The target is a DUF4258 domain-containing protein from Methanomicrobia.

Target sequence: MDYDKIKKLTKEKKILITDHAWEAIDKREISTKEVISVILNGEIIEEYKEDKPCPSSLILGFVGSRSIHVLVALCKEHIRIITTYEPDAAKWVDYRFRKKEGK

Starting nanobody, numbered sequentially along the chain: QVQLVESGGGLVQPGGSLRLSCAASGFTFSRSAMTWVRQAPGKGPEWIATIIGDDDTGYADSTKGRFTISRDNAKNTLYLQMTSLKPEDTALYYCARPKYFWPGGVEYSYRGPGTQVTVSS

Co-folded model of the target and the binder:
């Protein structure tokens, strides 16, 4: 995933926020300013090359003391913000690595 | 439930000024990017301005330098200050919580019913 292109499109404000992402912003008390800050200053921790309509990446960042994940799709001429949340310690190690489901 | 209600439109002479307001409720206004859009009769919607946070603003070329977007998060209110108004600014103006931030692809998660601005001698 081309993170430099994601950042460039974000700075140019070529951003679509999906209905799901707006619901997440409302529900989880994460602002659009914070989402943008995470995209610009964070790190990609997972990639989903098969995602539709465009390949997506999970970006980890921090705003103050909060750890925040933002799922971003990189499309040809814009990015799509798919969802955002604070990573749950029950599901993530060090905010970065998925815990495996018990088998 | 989300509500956006615009006010402040009216009849104004060319060269005049007008301040539009958009009262928001039913969501956390301070966390949302907000946008102004206008639609003239028989035309498609035209993006005017977007504000992200308190001071990260962008403007369409057609109104840049004449229109100013601002917000008061304590009052849950979005503003559009319009100056040097021209007959071509005649349109229905509405505020929205945008899906797209850039021109040409304007879609909204929510929009108001709009307030009419008519610029005529």
């Amino acid at each position: 995933m081309d993170y430099d292109k994601i950042k460039k499109l974000t700075k140019e404000k070529k951003i679509l926020i999906t209905d799901h992402a707006w619901e997440a912003i409302d529900k989880r008390e994460i602002s659009t300013k914070e989402v943008i800050s995470v995209i610009l200053n964070g790190e990609i921790i997972e990639e989903y090359k098969e995602d539709k309509p465009c390949p997506s990446s999970l970006i980890l960042g921090f705003v103050g003391s909060r750890s925040i994940h933002v799922l971003v799709a990189l499309c040809k001429e814009h990015i799509r913000i798919i969802t955002t949340y604070e990573p749950d310690a029950a599901k993530w190690v060090d905010y970065r690595f998925r815990k495996k489901e018990g088998k | 439930q989300v509500q956006l209600v615009e006010s402040g439109g009216g009849l104004v002479q060319p060269g005049g000024s007008l301040r539009l307001s958009c009262a928001a409720s039913g969501f956390t206004f301070s966390r949302s990017a907000m946008t102004w859009v206008r639609q003239a009769p028989g035309k498609g919607p035209e993006w005017i301005a977007t504000i992200i946070g308190d001071d990260d603003t962008g403007y369409a070329d057609s109104t840049k330098g004449r229109f100013t977007i601002s917000r008061d998060n304590a009052k849950n209110t979005l503003y559009l200050q319009m100056t040097s108004l021209k007959p071509e600014d005649t349109a229905l103006y509405y505020c929205a919580r945008p899906k797209y931030f850039w021109p040409g692809g304007v879609e909204y998660s929510y929009r108001g019913p709009g307030t009419q601005v008519t610029v005529s001698s």

Every structure and binding effect described here is a computer prediction, not a measurement.

## Arginine at 32

If we change the binder's serine 32 to arginine, does predicted binding go down? Yes, it drops. Ser32, in the CDR1 loop, rests against the target's Trp22, whereas the variant cannot be placed reliably on the target. A long, charged side chain probably lacks room here. The starting design remains the reference, the best design so far.

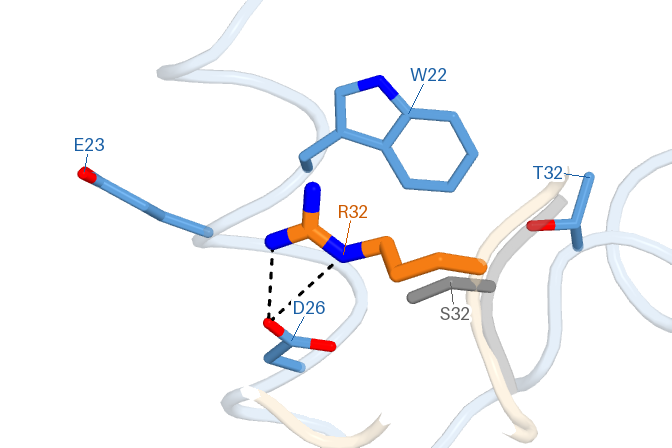
Serine 32 (gray) to arginine (orange), with target residues Trp22, Glu23, Asp26 and Thr32 in blue. Dashes in these pictures mark polar contacts in a single prediction; the text follows the consensus of the predictions, so the two can differ.

## Phenylalanine at 33

Up, down or flat: predicted binding after changing alanine 33 to phenylalanine? Down. Ala33, also in CDR1, touches the target's Thr32 and hydrogen-bonds to it through the backbone. With phenylalanine, no convincing complex forms, suggesting that a rigid ring fits poorly.

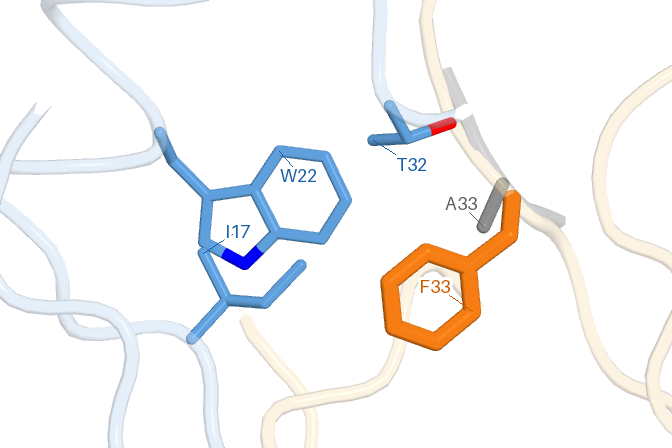
Alanine 33 to phenylalanine, beside the target's Ile17, Trp22 and Thr32.

## Tryptophan at 99

In the model, does lysine 99 to tryptophan tighten or loosen the complex? Neither, so the reference stays. Lys99, in CDR3, makes a backbone hydrogen bond with the target's Ile17 and a salt bridge with its Asp19. Tryptophan only grazes target Ile15, and the binder's Phe101 loses contacts too. New contacts may compensate, including a salt bridge from binder Glu107 to target Arg80.

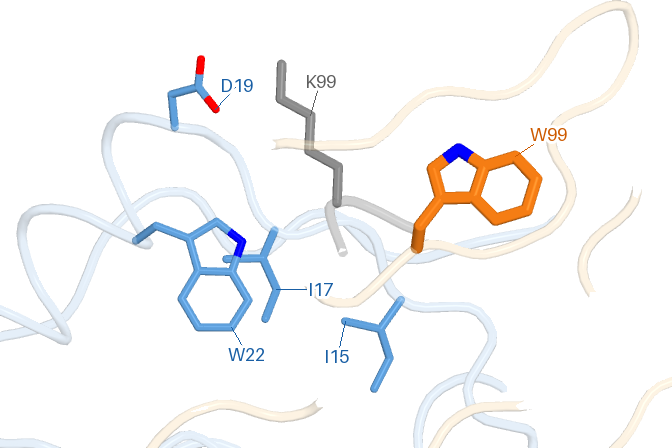
Lysine 99 to tryptophan, near the target's Ile15, Ile17, Asp19 and Trp22.

## Glycine at 33, glutamate at 52

If we combine alanine 33 to glycine with isoleucine 52 to glutamate, does predicted binding fall? Yes, it falls. In the reference, Ala33 meets target Thr32, while Ile52 in CDR2 lies against target Lys13 and Ile36. The variant has no dependable binding arrangement. Losing a methyl group or putting charge on a nonpolar contact could each be responsible.

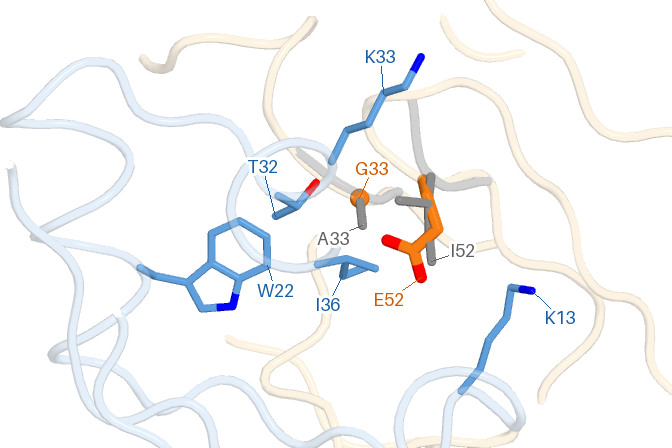
Alanine 33 to glycine and isoleucine 52 to glutamate, overlaid on the reference pose near target Lys13, Thr32 and Ile36.

## Methionine at 33

Is predicted binding up, down or flat after alanine 33 to methionine? Flat, and alanine stays. Methionine keeps the contacts with target Thr32 and also reaches Ile17 and Trp22, but the binder's Phe101 loses its hold on target Ile15 and Ile17. A flexible chain seems to fit where a ring does not, with gains and losses cancelling.

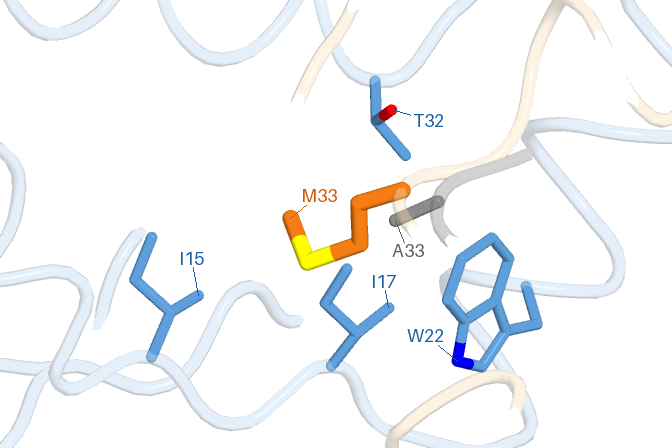
Alanine 33 to methionine, among the target's Ile15, Ile17, Trp22 and Thr32.

## Isoleucine at 28

Does threonine 28 to isoleucine tighten or loosen the modelled complex? Neither. Thr28, in CDR1, has no lasting contact with the target, and isoleucine merely brushes the target's Asp26, apparently too lightly to matter. The reference is unchanged.

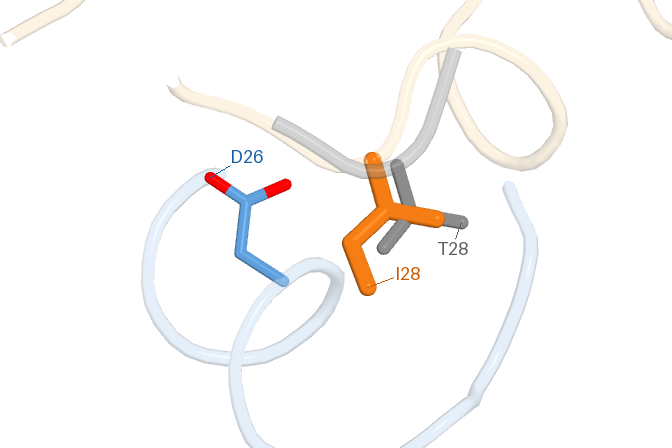
Threonine 28 to isoleucine, with the target's Asp26.

## Histidine at 101

If we change phenylalanine 101 to histidine, does predicted binding go down? Yes, sharply. Phe101, in CDR3, nestles against the target's Lys13, Ile15 and Ile17 and pairs its backbone with that of Ile15. The histidine variant finds no reliable placement, plausibly because a polar ring suits those two isoleucines poorly.

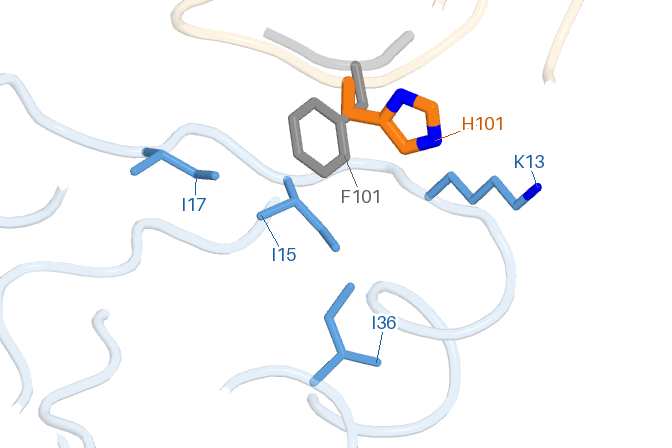
Phenylalanine 101 to histidine, near the target's Lys13, Ile15, Ile17 and Ile36.

## Lysine at 31, glutamate at 52

Up, down or flat: computed binding after arginine 31 to lysine plus isoleucine 52 to glutamate? Down. Arg31, in CDR1, lies along target Glu29 and Ser31 and hydrogen-bonds to target Thr32, while Ile52 covers target Lys13 and Ile36. The variant's position on the target is uncertain. Glu52 is the suspect, having appeared in two weaker designs, but it is not tested alone.

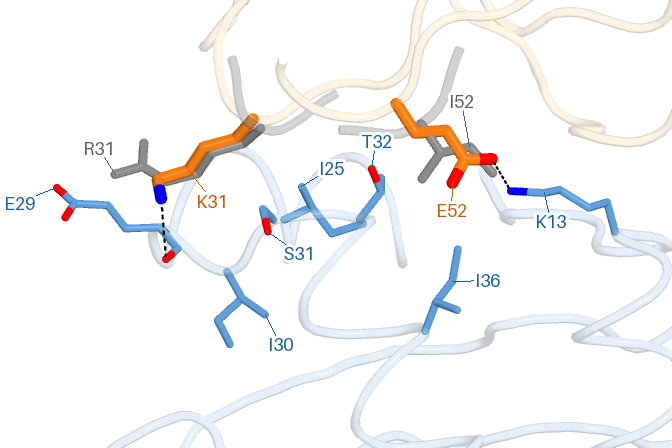
Arginine 31 to lysine and isoleucine 52 to glutamate, with target residues including Lys13, Glu29, Ser31 and Ile36.

## Tyrosine at 31

In the model, does arginine 31 to tyrosine tighten or loosen the complex? Neither, so arginine stays. Tyrosine preserves the packing against target Glu29 and Ser31 and both hydrogen bonds to target Thr32, although the binder's Ala33 stops packing there. Those bonds use the binder's backbone, which may explain the tolerance.

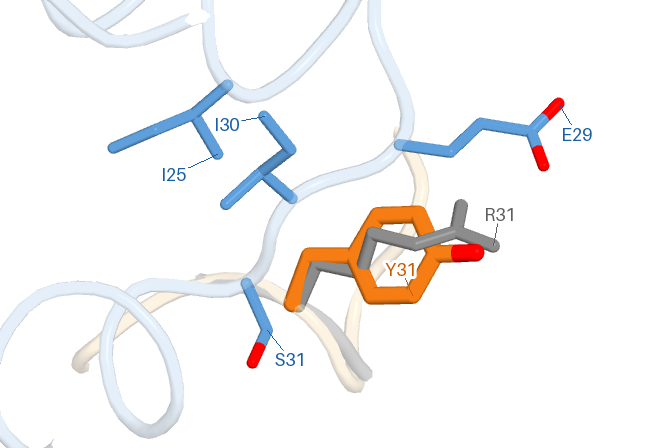
Arginine 31 to tyrosine, beside the target's Ile25, Glu29, Ile30 and Ser31.

## Leucine at 31

If we instead change arginine 31 to leucine, does predicted binding drop? No, it holds steady, and the reference stands. Leucine makes the same contacts as arginine with target Glu29, Ser31 and Thr32, so a positive charge appears dispensable here.

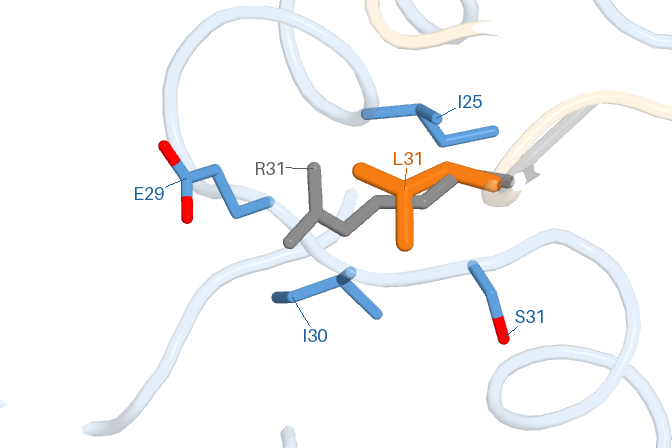
Arginine 31 to leucine, beside the target's Ile25, Glu29, Ile30 and Ser31.

## Leucine at 52

Does isoleucine 52 to leucine send predicted binding up or down, or leave it flat? Down. Isoleucine's packing against target Lys13 and Ile36 gives way to a complex the model cannot settle on. The two side chains are the same size but branch differently, so shape seems to matter as well as hydrophobicity.

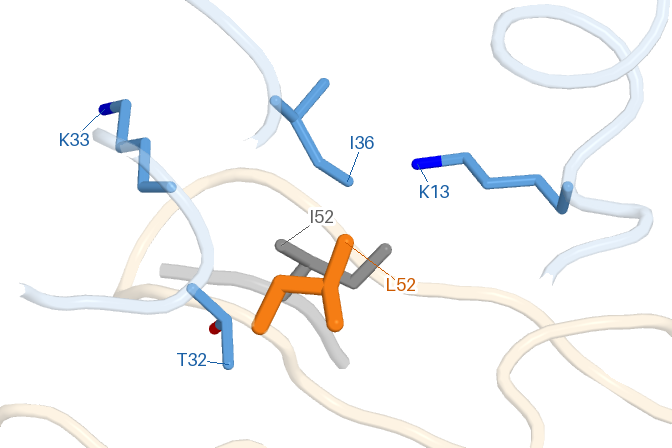
Isoleucine 52 to leucine, near the target's Lys13, Thr32, Lys33 and Ile36.

## Serine at 28

Does threonine 28 to serine tighten or loosen the modelled complex? It tightens it greatly, and this variant becomes the reference. Neither residue contacts the target steadily, so local contacts do not explain the gain. The effect may be indirect: in CDR3, Phe101 now reaches target Thr32, and Trp102 reaches target Leu16.

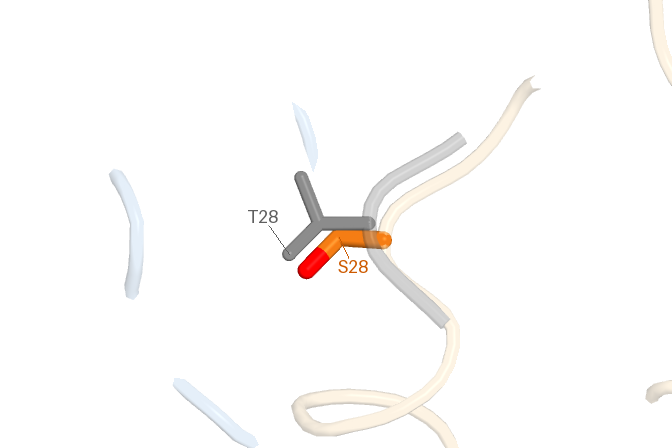
Threonine 28 to serine, with no target residue close enough to draw.

## Asparagine at 32, valine at 33

If we pair serine 32 to asparagine with alanine 33 to valine, does predicted binding go down? Yes, by a lot. Asn32 keeps serine's contact with target Trp22, but Val33 trades alanine's hydrogen bond and packing at target Thr32 for contact with Trp22. The binder's Phe101 also loses target Thr32, and Trp102 loses target Ile15 and Leu16. Added bulk may shift the binder, though neither substitution can be blamed alone.

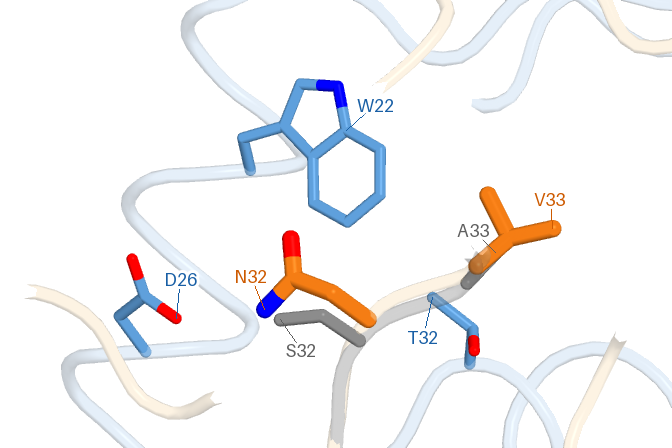
Serine 32 to asparagine and alanine 33 to valine, with the target's Trp22, Asp26 and Thr32.

## Glutamate at 56

Up, down or flat: predicted binding after aspartate 56 to glutamate? Down. Asp56, in CDR2, forms a salt bridge with the target's Lys13. Glutamate, one carbon longer, keeps that bridge and adds packing against the lysine, so the contacts leave the drop unexplained.

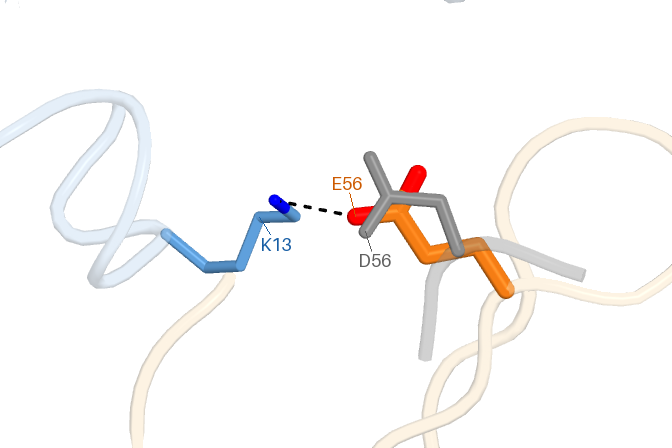
Aspartate 56 to glutamate, with the target's Lys13.

## Valine at 32, tyrosine at 102

In the model, do serine 32 to valine and tryptophan 102 to tyrosine tighten or loosen the complex? They loosen it greatly. In the reference, Ser32 meets target Trp22, and Trp102 spans target Lys14, Ile15, Leu16 and His78. The variant yields no trustworthy complex. Valine may crowd its site, tyrosine may cover too little surface, or both.

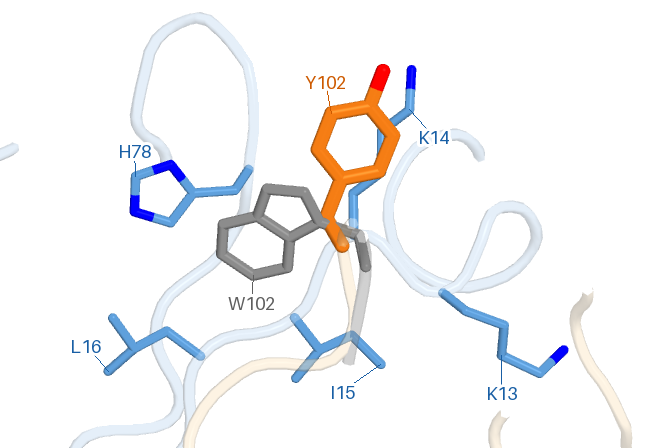
Tryptophan 102 to tyrosine, near the target's Lys13, Lys14, Ile15, Leu16 and His78.

## Leucine at 101, alanine at 109

If we change phenylalanine 101 to leucine and serine 109 to alanine, both in CDR3, does predicted binding fall? No, it rises, and both substitutions join the reference. Leu101 gives up target Lys13 and Thr32 but keeps the backbone bond to Ile15 and the packing against Ile15 and Ile17. Where Ser109 rests on target Trp22, Ala109 only skims it and Asp19.

Nearby, the binder's Trp102 gains a backbone hydrogen bond with target Lys13. Lys99 exchanges its salt bridge to target Asp19 for contact with Leu16, and Ala33 loses its packing against target Thr32. Leucine probably preserves the nonpolar fit that histidine lacks, but the credit belongs to the pair.

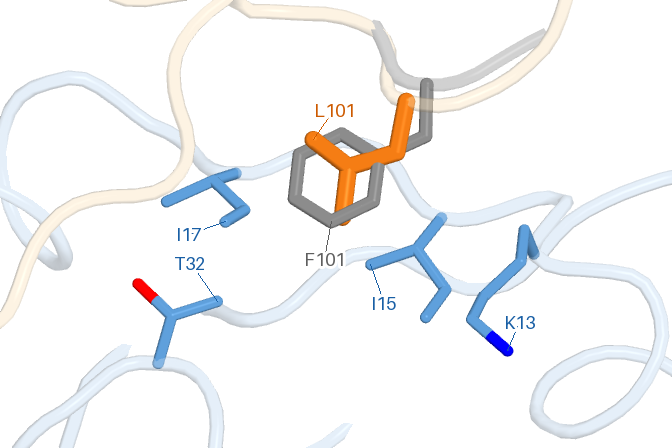
Phenylalanine 101 to leucine, among the target's Lys13, Ile15, Ile17 and Thr32.

## Tyrosine at 58

Is predicted binding up, down or flat after glycine 58 to tyrosine? Up, making this the new reference. Gly58, in CDR2, has no consistent target contact, whereas tyrosine leans on the target's Lys13. Aromatic rings sit well against lysine's long chain, which likely accounts for the gain.

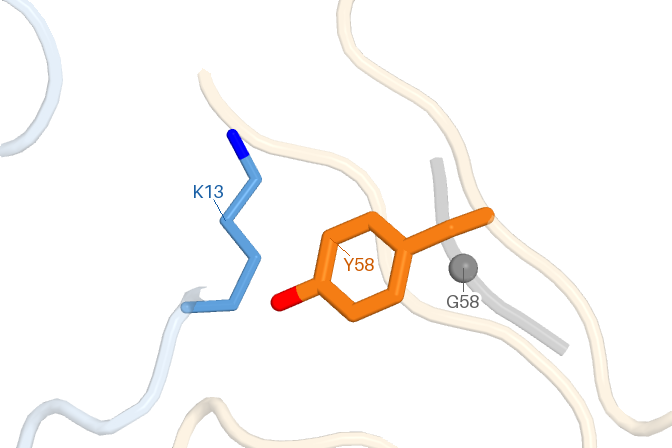
Glycine 58 to tyrosine, with the target's Lys13.

## What this target wants

The best design overall carries Ser28, Tyr58, Leu101 and Ala109, and is predicted to bind far better than the start, with a confidently modelled interface.

Its sequence: QVQLVESGGGLVQPGGSLRLSCAASGFSFSRSAMTWVRQAPGKGPEWIATIIGDDDTYYADSTKGRFTISRDNAKNTLYLQMTSLKPEDTALYYCARPKYLWPGGVEYAYRGPGTQVTVSS

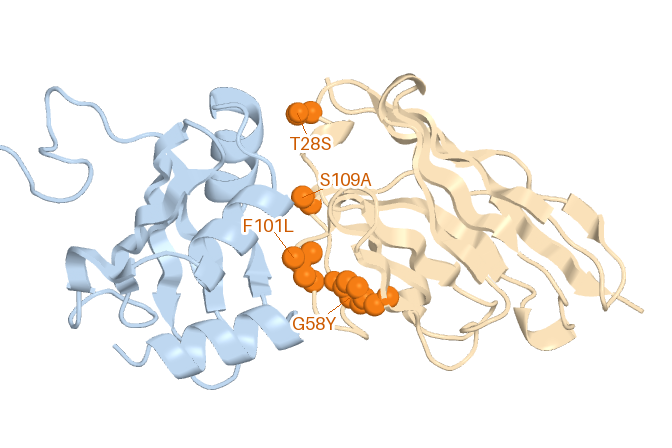
The whole final complex, with the target pale blue, the binder pale orange and side chains that differ from the start as orange spheres.

The predictions favor a CDR3 that pairs its backbone with the target's Lys13, Ile15 and Ile17 and covers that stretch with nonpolar surface. That means leucine or phenylalanine at 101, flanked in the best design by Tyr100 and Trp102. In CDR2, they favor surrounding target Lys13 with branched Ile52, short acidic Asp56 and aromatic Tyr58.

Against the target's helices, the favored binder keeps small Ser32 on Trp22, alongside the unvaried Arg97, which forms a salt bridge with target Asp26. Binder positions 31 and 33 hold target Thr32 through their backbones: 31 accepts varied side chains, while 33 takes alanine or flexible methionine. Serine is preferred at 28 and contacts target Asp26 in the final model.

The predictions argue against arginine at 32, phenylalanine at 33 and histidine at 101, and even against the mild changes to leucine at 52 and glutamate at 56. Glutamate at 52, other larger residues at 32 and a smaller ring at 102 also look risky, though that evidence comes only from paired substitutions.